# Designing a nanobody against D-tyrosyl-tRNA(Tyr) deacylase

The target is D-tyrosyl-tRNA(Tyr) deacylase from Fluviispira: MHDDDLLVRCVVQRATHAEVIIEGKSQGSFTKGLVILFGIGFQKSQPEIPETDVPVLLNKFYPTFEKLAEKLISLRIFNDNDGKMNLSVKDIKGGLYLISQFTLFADCKKGNRPSFTLSARPYLAKPLYELFFETLQKKAEENKVLSGIFAANMQVLFCNDGPVTLTIEAGVKGIL

The starting nanobody, numbered sequentially like the target, is: EVQLVESGGGLVQAGGSLRLSCVASGIDISDDTMAWYRQPPGNERDWVATIIPDITLYADSVKGRFTVSRDNAKNTLYLQMNSLEPEDTATYYCWDVTEDIWGQGTLVTVSS

Predicted starting complex, target first:
Amino acid sequence: MHDDDLLVRCVVQRATHAEVIIEGKSQGSFTKGLVILFGIGFQKSQPEIPETDVPVLLNKFYPTFEKLAEKLISLRIFNDNDGKMNLSVKDIKGGLYLISQFTLFADCKKGNRPSFTLSARPYLAKPLYELFFETLQKKAEENKVLSGIFAANMQVLFCNDGPVTLTIEAGVKGIL
Amino acid sequence: EVQLVESGGGLVQAGGSLRLSCVASGIDISDDTMAWYRQPPGNERDWVATIIPDITLYADSVKGRFTVSRDNAKNTLYLQMNSLEPEDTATYYCWDVTEDIWGQGTLVTVSS
Repeated sequence: MHDDDLLVRCVVQRATHAEVIIEGKSQGSFTKGLVILFGIGFQKSQPEIPETDVPVLLNKFYPTFEKLAEKLISLRIFNDNDGKMNLSVKDIKGGLYLISQFTLFADCKKGNRPSFTLSARPYLAKPLYELFFETLQKKAEENKVLSGIFAANMQVLFCNDGPVTLTIEAGVKGIL
Repeated sequence: EVQLVESGGGLVQAGGSLRLSCVASGIDISDDTMAWYRQPPGNERDWVATIIPDITLYADSVKGRFTVSRDNAKNTLYLQMNSLEPEDTATYYCWDVTEDIWGQGTLVTVSS
């Protein structure tokens, strides 16, 4: 199994007034927190991974997902009373919106149409996304944790407050 | 001797319920990643559910109808199956993913 090439890619945005709309229906909202775009993909090429190996991948990635969830909750990117980024989303009791985003693995080198061959196929990506959502919810305790629907057409509404945008990658061995 | 032994299979009418058990001996499954798989007649094994100590995940085809759980005092994994459909007919296998040990399977037949 070539799980060493498997990556999680997050784009984390400090946000106000976040809401996801799917087919005209709100998935919930928060007034201040993080919008987290979450993608699963590969560095070089996507191997053929049997569907029967999905639990093996879940088992291998779970420790990384615990570390990543703790990192996201603890990032000090919210301003304190002195205007310095010293507070975490936990400190401000903010919301977290987890949004599946396979296009984070776009390859834009050739022509004007992006290639997504490095993005993990849905049978892999969906259970990994769901595992991370549950892990994040568990680690967040009191914070509101919201999600979109995997692979849905979503309207993601928020103001990037700052702006503040971070990229975080993780592999089987942890945060990179 | 290390064993996983499934039980609770049988014949049930569509819409009915069954509870499968997987009793472990020779190993402690309390902190292991455990899974349920099923093999429909003439087909390959399909993933049904996984439990990662405290988190449960389900295949789309069973989500909302099936529940995986464990009882650490009895060293036993369960699969509660509700609203059963004929396409749920299969041999159901318990798998300790952490130790890579499979049970022998238990047959579930859902009649229309």

All structures and binding effects here are computed estimates that only experiments could confirm.

## CDR3 and the edge of CDR2

What does T98R, in the nanobody's CDR3, do to the starting design? Predicted binding is about the same. Threonine only grazes the target's N59, and the longer arginine finds no lasting partner, so the starting sequence remains the working design.

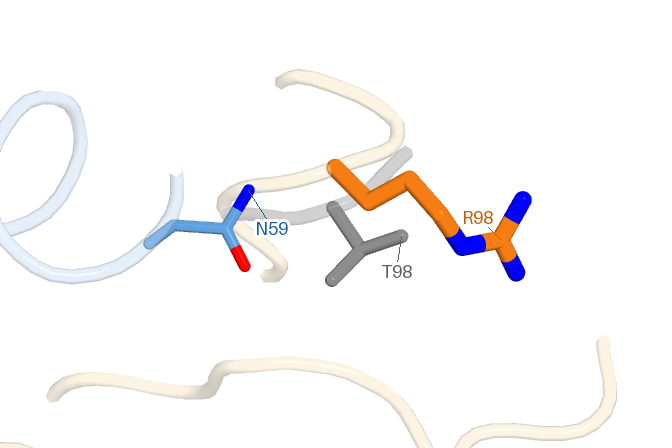
T98R is shown near the target's N59, with the old side chain gray, the new one orange and target residues blue. In every panel, a dashed line is a polar contact in that particular model; the discussion ignores those that don't recur across predictions.

Does Y58K, in CDR2, make a difference? It is predicted to be harmless but no help, and is not kept. Tyrosine just brushes the target's E130. Lysine could in principle pair with that glutamate, yet it makes no steady contact.

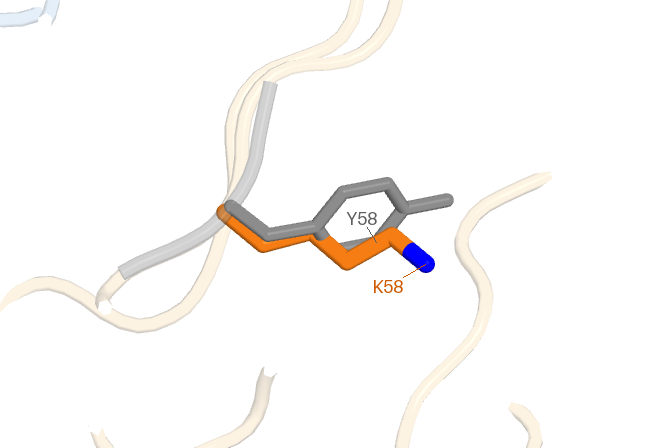
Y58K is shown with no target residue close enough to draw.

How about V97D, in CDR3? The predicted effect is neutral, and valine stays. Aspartate gives up packing against the target's P55 and V56 but forms a hydrogen bond to its N59, apparently an even trade.

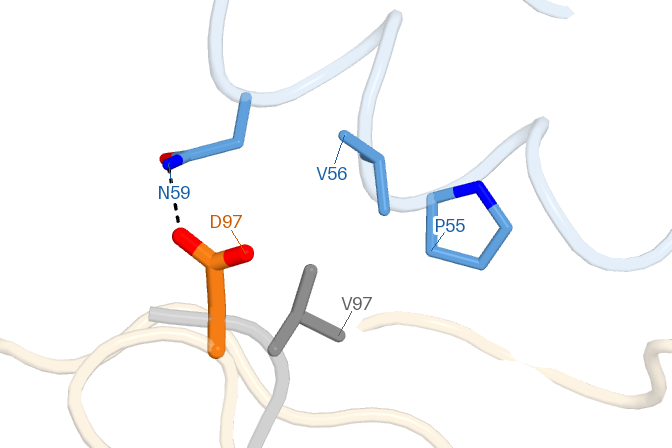
V97D is shown with the target's P55, V56 and N59.

## CDR1 and CDR2 against the target's helices

What happens when I52V shortens a CDR2 side chain by one carbon? Predicted binding is stronger, and this mutant becomes the working design. Valine keeps isoleucine's contacts with the target's Y62 and L131 but no longer reaches its L58, while the neighboring nanobody residue P53 now rests on Y62. The loop may settle differently, though the contacts do not clearly explain the gain.

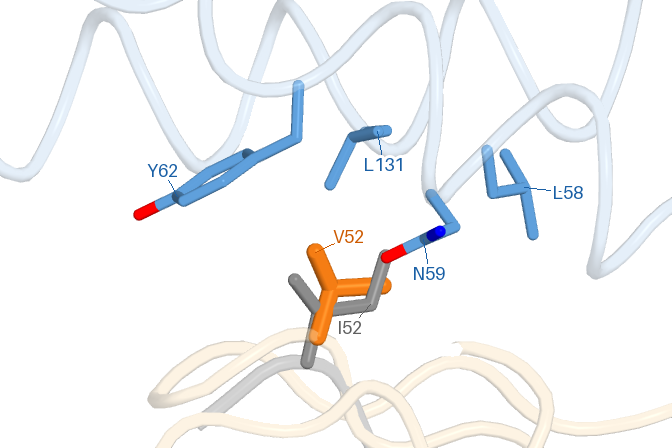
I52V is shown with the target's L58, N59, Y62 and L131.

What follows from T33V, in CDR1? Predicted binding hardly moves, so threonine is retained. Valine has a similar shape but no hydroxyl. It loses the hydrogen bond to the target's N59, still packs there, and adds contact with the target's Y62, which may compensate.

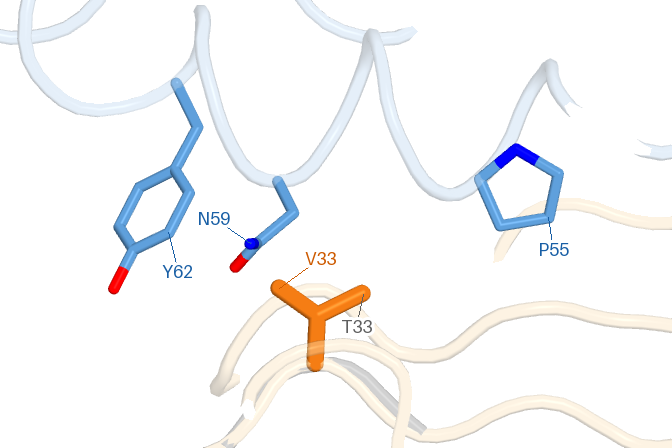
T33V is shown with the target's P55, N59 and Y62.

How does T50L, at the start of CDR2, fare? It is predicted to improve binding and joins I52V in the working design. Threonine lies against the target's L58, whereas leucine spans both L58 and P55. These are nonpolar side chains on one helix, so a larger hydrophobic residue probably covers them better. The nanobody's W47 also regains a contact with P55, although its W95 loses one.

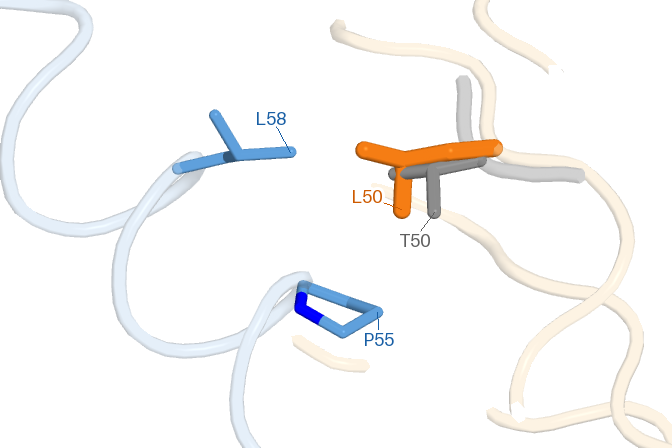
T50L is shown with the target's P55 and L58.

Can L57I, which only moves a branch in a CDR2 side chain, matter? This mutant is predicted to bind better, and the replacement is carried forward. Leucine touches the target's E130 and L131. Isoleucine keeps those and adds the target's L58 and P127, bridging two helices. Branching nearer the backbone seems to suit the space between them.

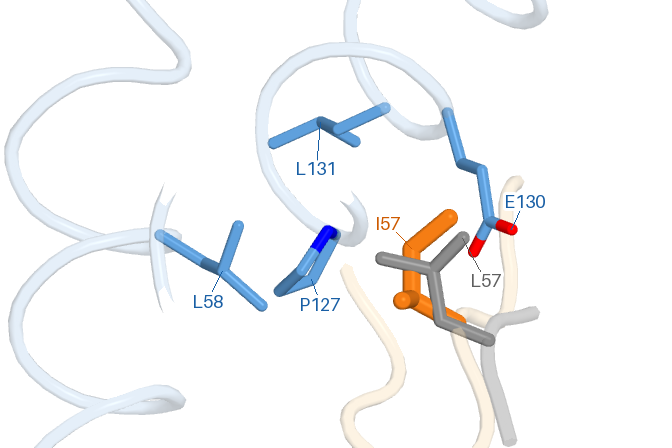
L57I is shown with the target's L58, P127, E130 and L131.

What if I57Y puts an aromatic ring in the same place? Predicted binding is much weaker, so isoleucine stays. Tyrosine gains a hydrogen bond to the target's E130 but loses contact with its L131, and the nanobody's D60 stops packing against the target's K126. The new bond evidently cannot make up for what looks like a poorer fit.

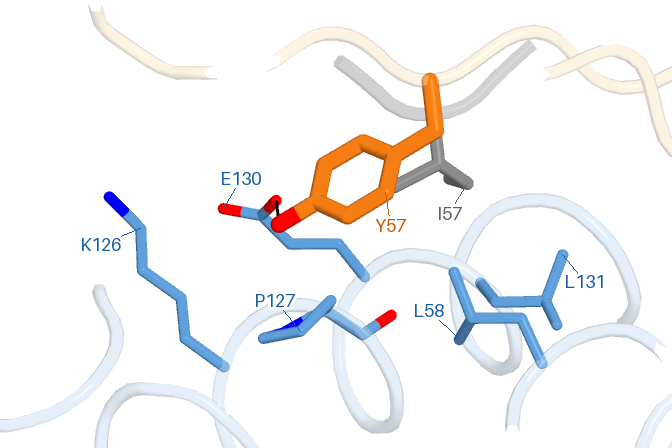
I57Y is shown with the target's L58, K126, P127, E130 and L131.

## The tip of CDR2

What does I55H do in the turn of this loop? It is predicted to be very harmful and is dropped. Isoleucine sits against the target's L131, E134 and T135. Histidine leaves T135 and reaches the target's Y62 and K138, while the nanobody's I57 comes away from the target's P127. A flat, polar ring is probably a poor substitute for a compact hydrophobic side chain.

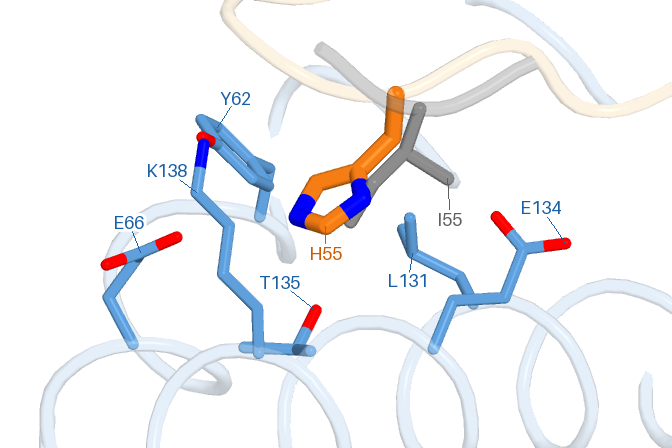
I55H is shown with the target's Y62, L131, E134, T135 and K138.

And how does the positively charged I55R compare with the working design? The predicted effect is strongly negative, and it too is discarded. Arginine forms a salt bridge with the target's E66 and a hydrogen bond to its T135. However, it abandons the target's L131 and brings its charge near the like-charged K138, and the nanobody's I57 loses the target's P127 and E130. The disturbed packing and possible repulsion appear to outweigh the polar gains.

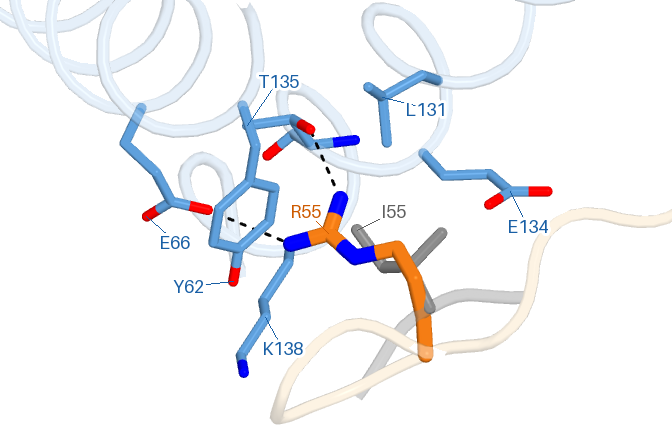
I55R is shown with the target's E66, L131, E134, T135 and K138.

## The CDR3 margin and the CDR2 face

Does removing a charge from CDR3 with E99A change anything? Predicted binding is essentially unchanged, as is the working design. Neither glutamate nor alanine touches the target consistently, which fits a position outside the interface.

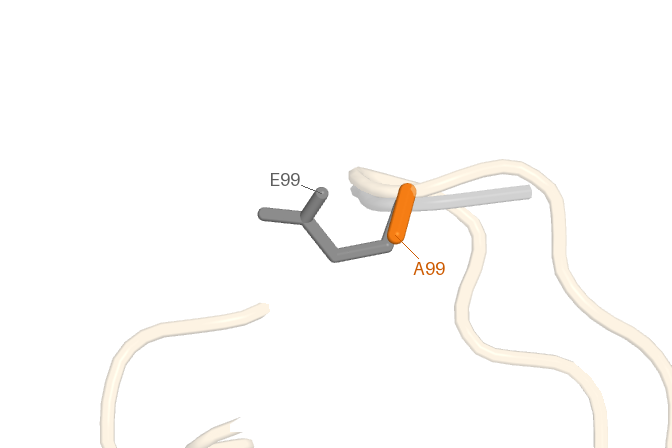
E99A is shown with no target residue close enough to draw.

What about removing one from CDR2 with D54I? This is predicted to impair binding, so aspartate remains. Both side chains lie against the target's K138, but only aspartate forms a salt bridge with it. Losing that charge pairing is the likely cost.

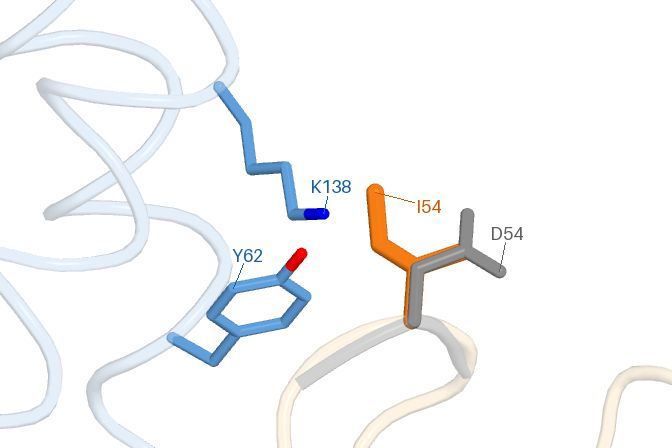
D54I is shown with the target's Y62 and K138.

How does the unbranched side chain of I57M perform? The mutant is predicted to bind worse and is set aside. Methionine still meets the target's L58, P127 and L131 but loses its E130. The nanobody's D54 and D60 also stop packing against the target's K138 and K126, respectively. Hydrophobicity alone seems insufficient, and the stiffer isoleucine may hold this surface in place better.

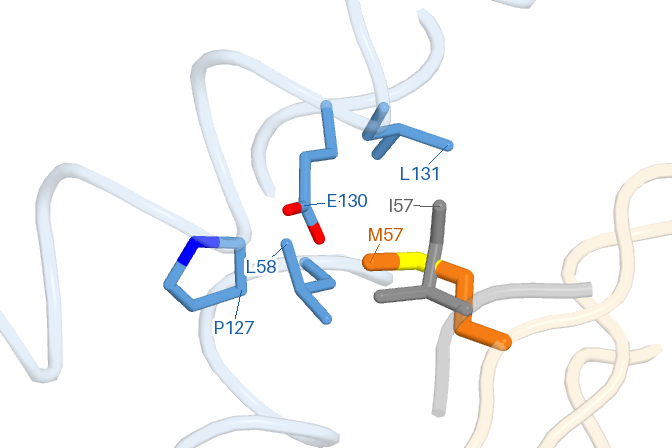
I57M is shown with the target's L58, P127, E130 and L131.

What comes of I55L, a swap between isomers? Predicted binding is weaker, and isoleucine is kept. Leucine retains the target's E134 and T135 but exchanges its L131 for Y62, and the nanobody's I57 again loses the target's P127. With size and chemistry matched, shape is the probable cause.

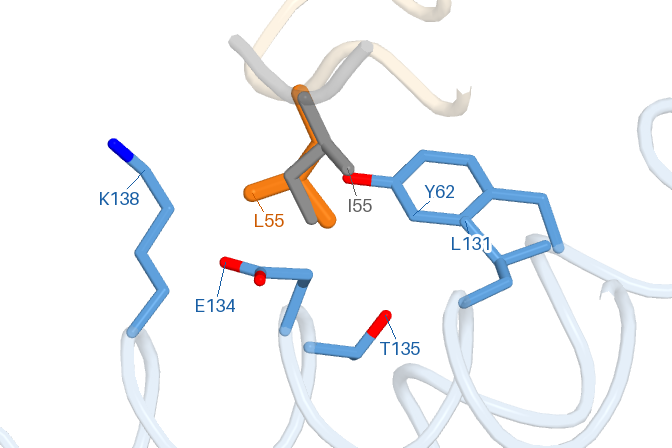
I55L is shown with the target's Y62, L131, E134, T135 and K138.

Now that the nanobody has L50 and I57, what does the reversal V52I do? The predicted effect is negligible, so valine stays. Here valine touches only the target's Y62, and isoleucine adds its L58 and L131 without evident benefit. Valine's earlier advantage may depend on its neighbors, since L50 and I57 now cover these target leucines.

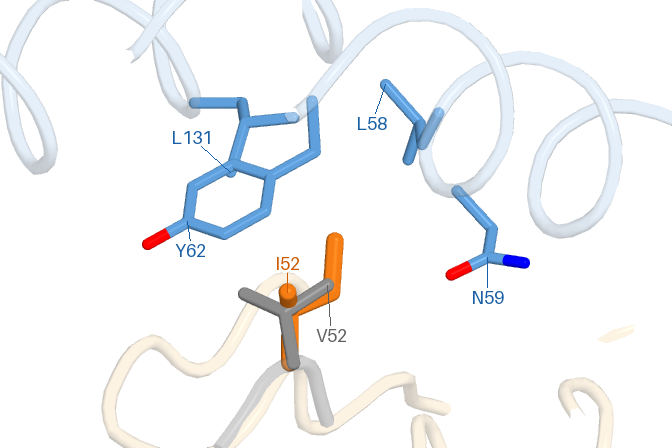
V52I is shown with the target's L58, N59, Y62 and L131.

What happens when L50G removes a side chain altogether? The replacement is predicted to be harmful and is not adopted. Glycine loses leucine's packing against the target's P55 and L58. The nanobody's A35 picks up P55 and its V52 picks up L58, but apparently they cannot fill the gap. Together with T50L, this suggests that the position needs nonpolar bulk.

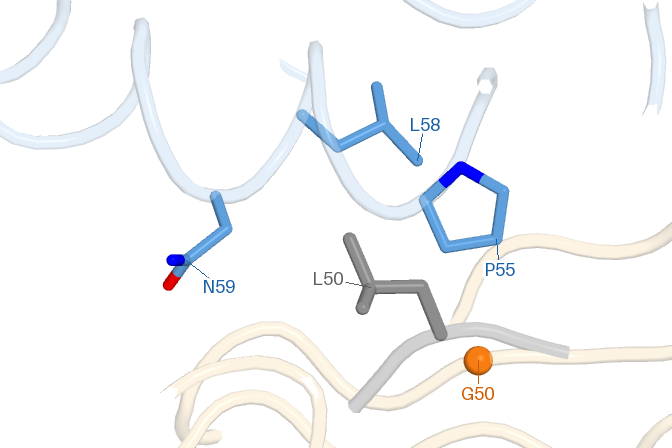
L50G is shown with the target's P55, L58 and N59.

Where does I55T, which keeps a branch beside the backbone, leave the design? Predicted binding is far weaker, so the working design stands. The smaller, polar threonine touches only the target's E134, losing its L131 and T135. The nanobody's D54 also loses its salt bridge to the target's K138 and lies near the like-charged E66. Branching without enough hydrophobic surface seems inadequate.

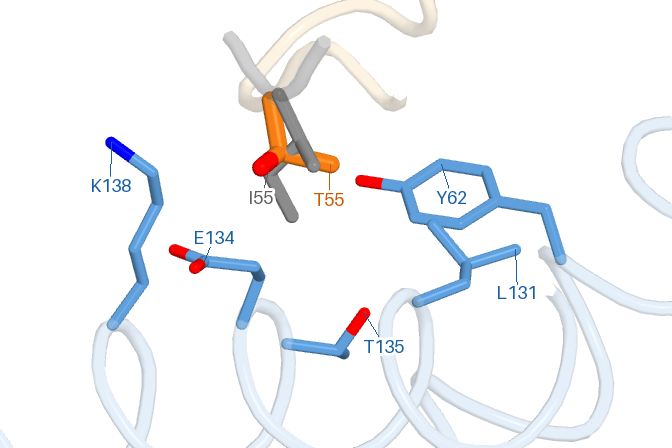
I55T is shown with the target's Y62, L131, E134, T135 and K138.

How does the larger I55Y fare? It is predicted to impair binding severely and is rejected. Tyrosine keeps contact with the target's L131, E134 and T135, adds its Y62, and hydrogen-bonds to T135. Yet the salt bridge from the nanobody's D54 to the target's K138 disappears. The ring may displace the loop, a reminder that more contacts need not mean a better fit.

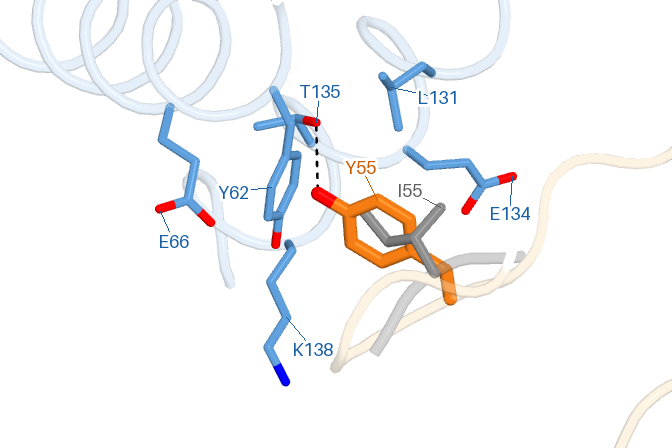
I55Y is shown with the target's Y62, E66, L131, E134, T135 and K138.

## The whole interface

The best design carries T50L+I52V+L57I and is predicted to bind far better than the start, with a confidently modelled interface. Its sequence is: EVQLVESGGGLVQAGGSLRLSCVASGIDISDDTMAWYRQPPGNERDWVALIVPDITIYADSVKGRFTVSRDNAKNTLYLQMNSLEPEDTATYYCWDVTEDIWGQGTLVTVSS

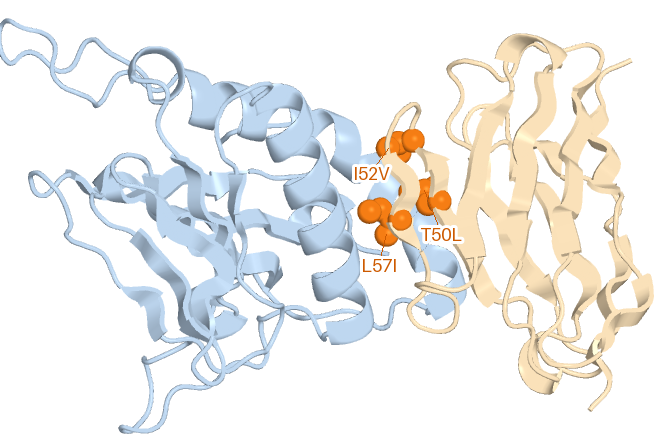
The final complex is shown with the target pale blue, the nanobody pale orange and the side chains that differ from the start as orange spheres.

The predictions favor closely fitted aliphatic side chains in CDR2. Nanobody position 50 does best with leucine, covering the target's P55 and L58. Position 52 takes valine against the target's Y62, with isoleucine comparable in the final setting. Isoleucine is preferred at position 57, across the target's L58, P127, E130 and L131, and at position 55, against its L131, E134 and T135. Beside these, the nanobody's D54 supplies a useful negative charge for the target's K138.

The framework contributes contacts that no mutant tests directly. Its Y37 and W47 rest on the target's P55, Y37 hydrogen-bonds to the backbone of the target's T52, and its D60 and K63 pair with the target's K126 and E130. Nanobody positions 33, 58, 97, 98 and 99 tolerate the replacements tried, without gain.

The predictions argue against emptying position 50, making position 54 hydrophobic, and putting aromatic rings at 55 or 57. They also disfavor polar or charged residues at 55, and even leucine at 55 or methionine at 57. At these two positions, the shape of isoleucine appears to count for more than an added hydrogen bond or salt bridge.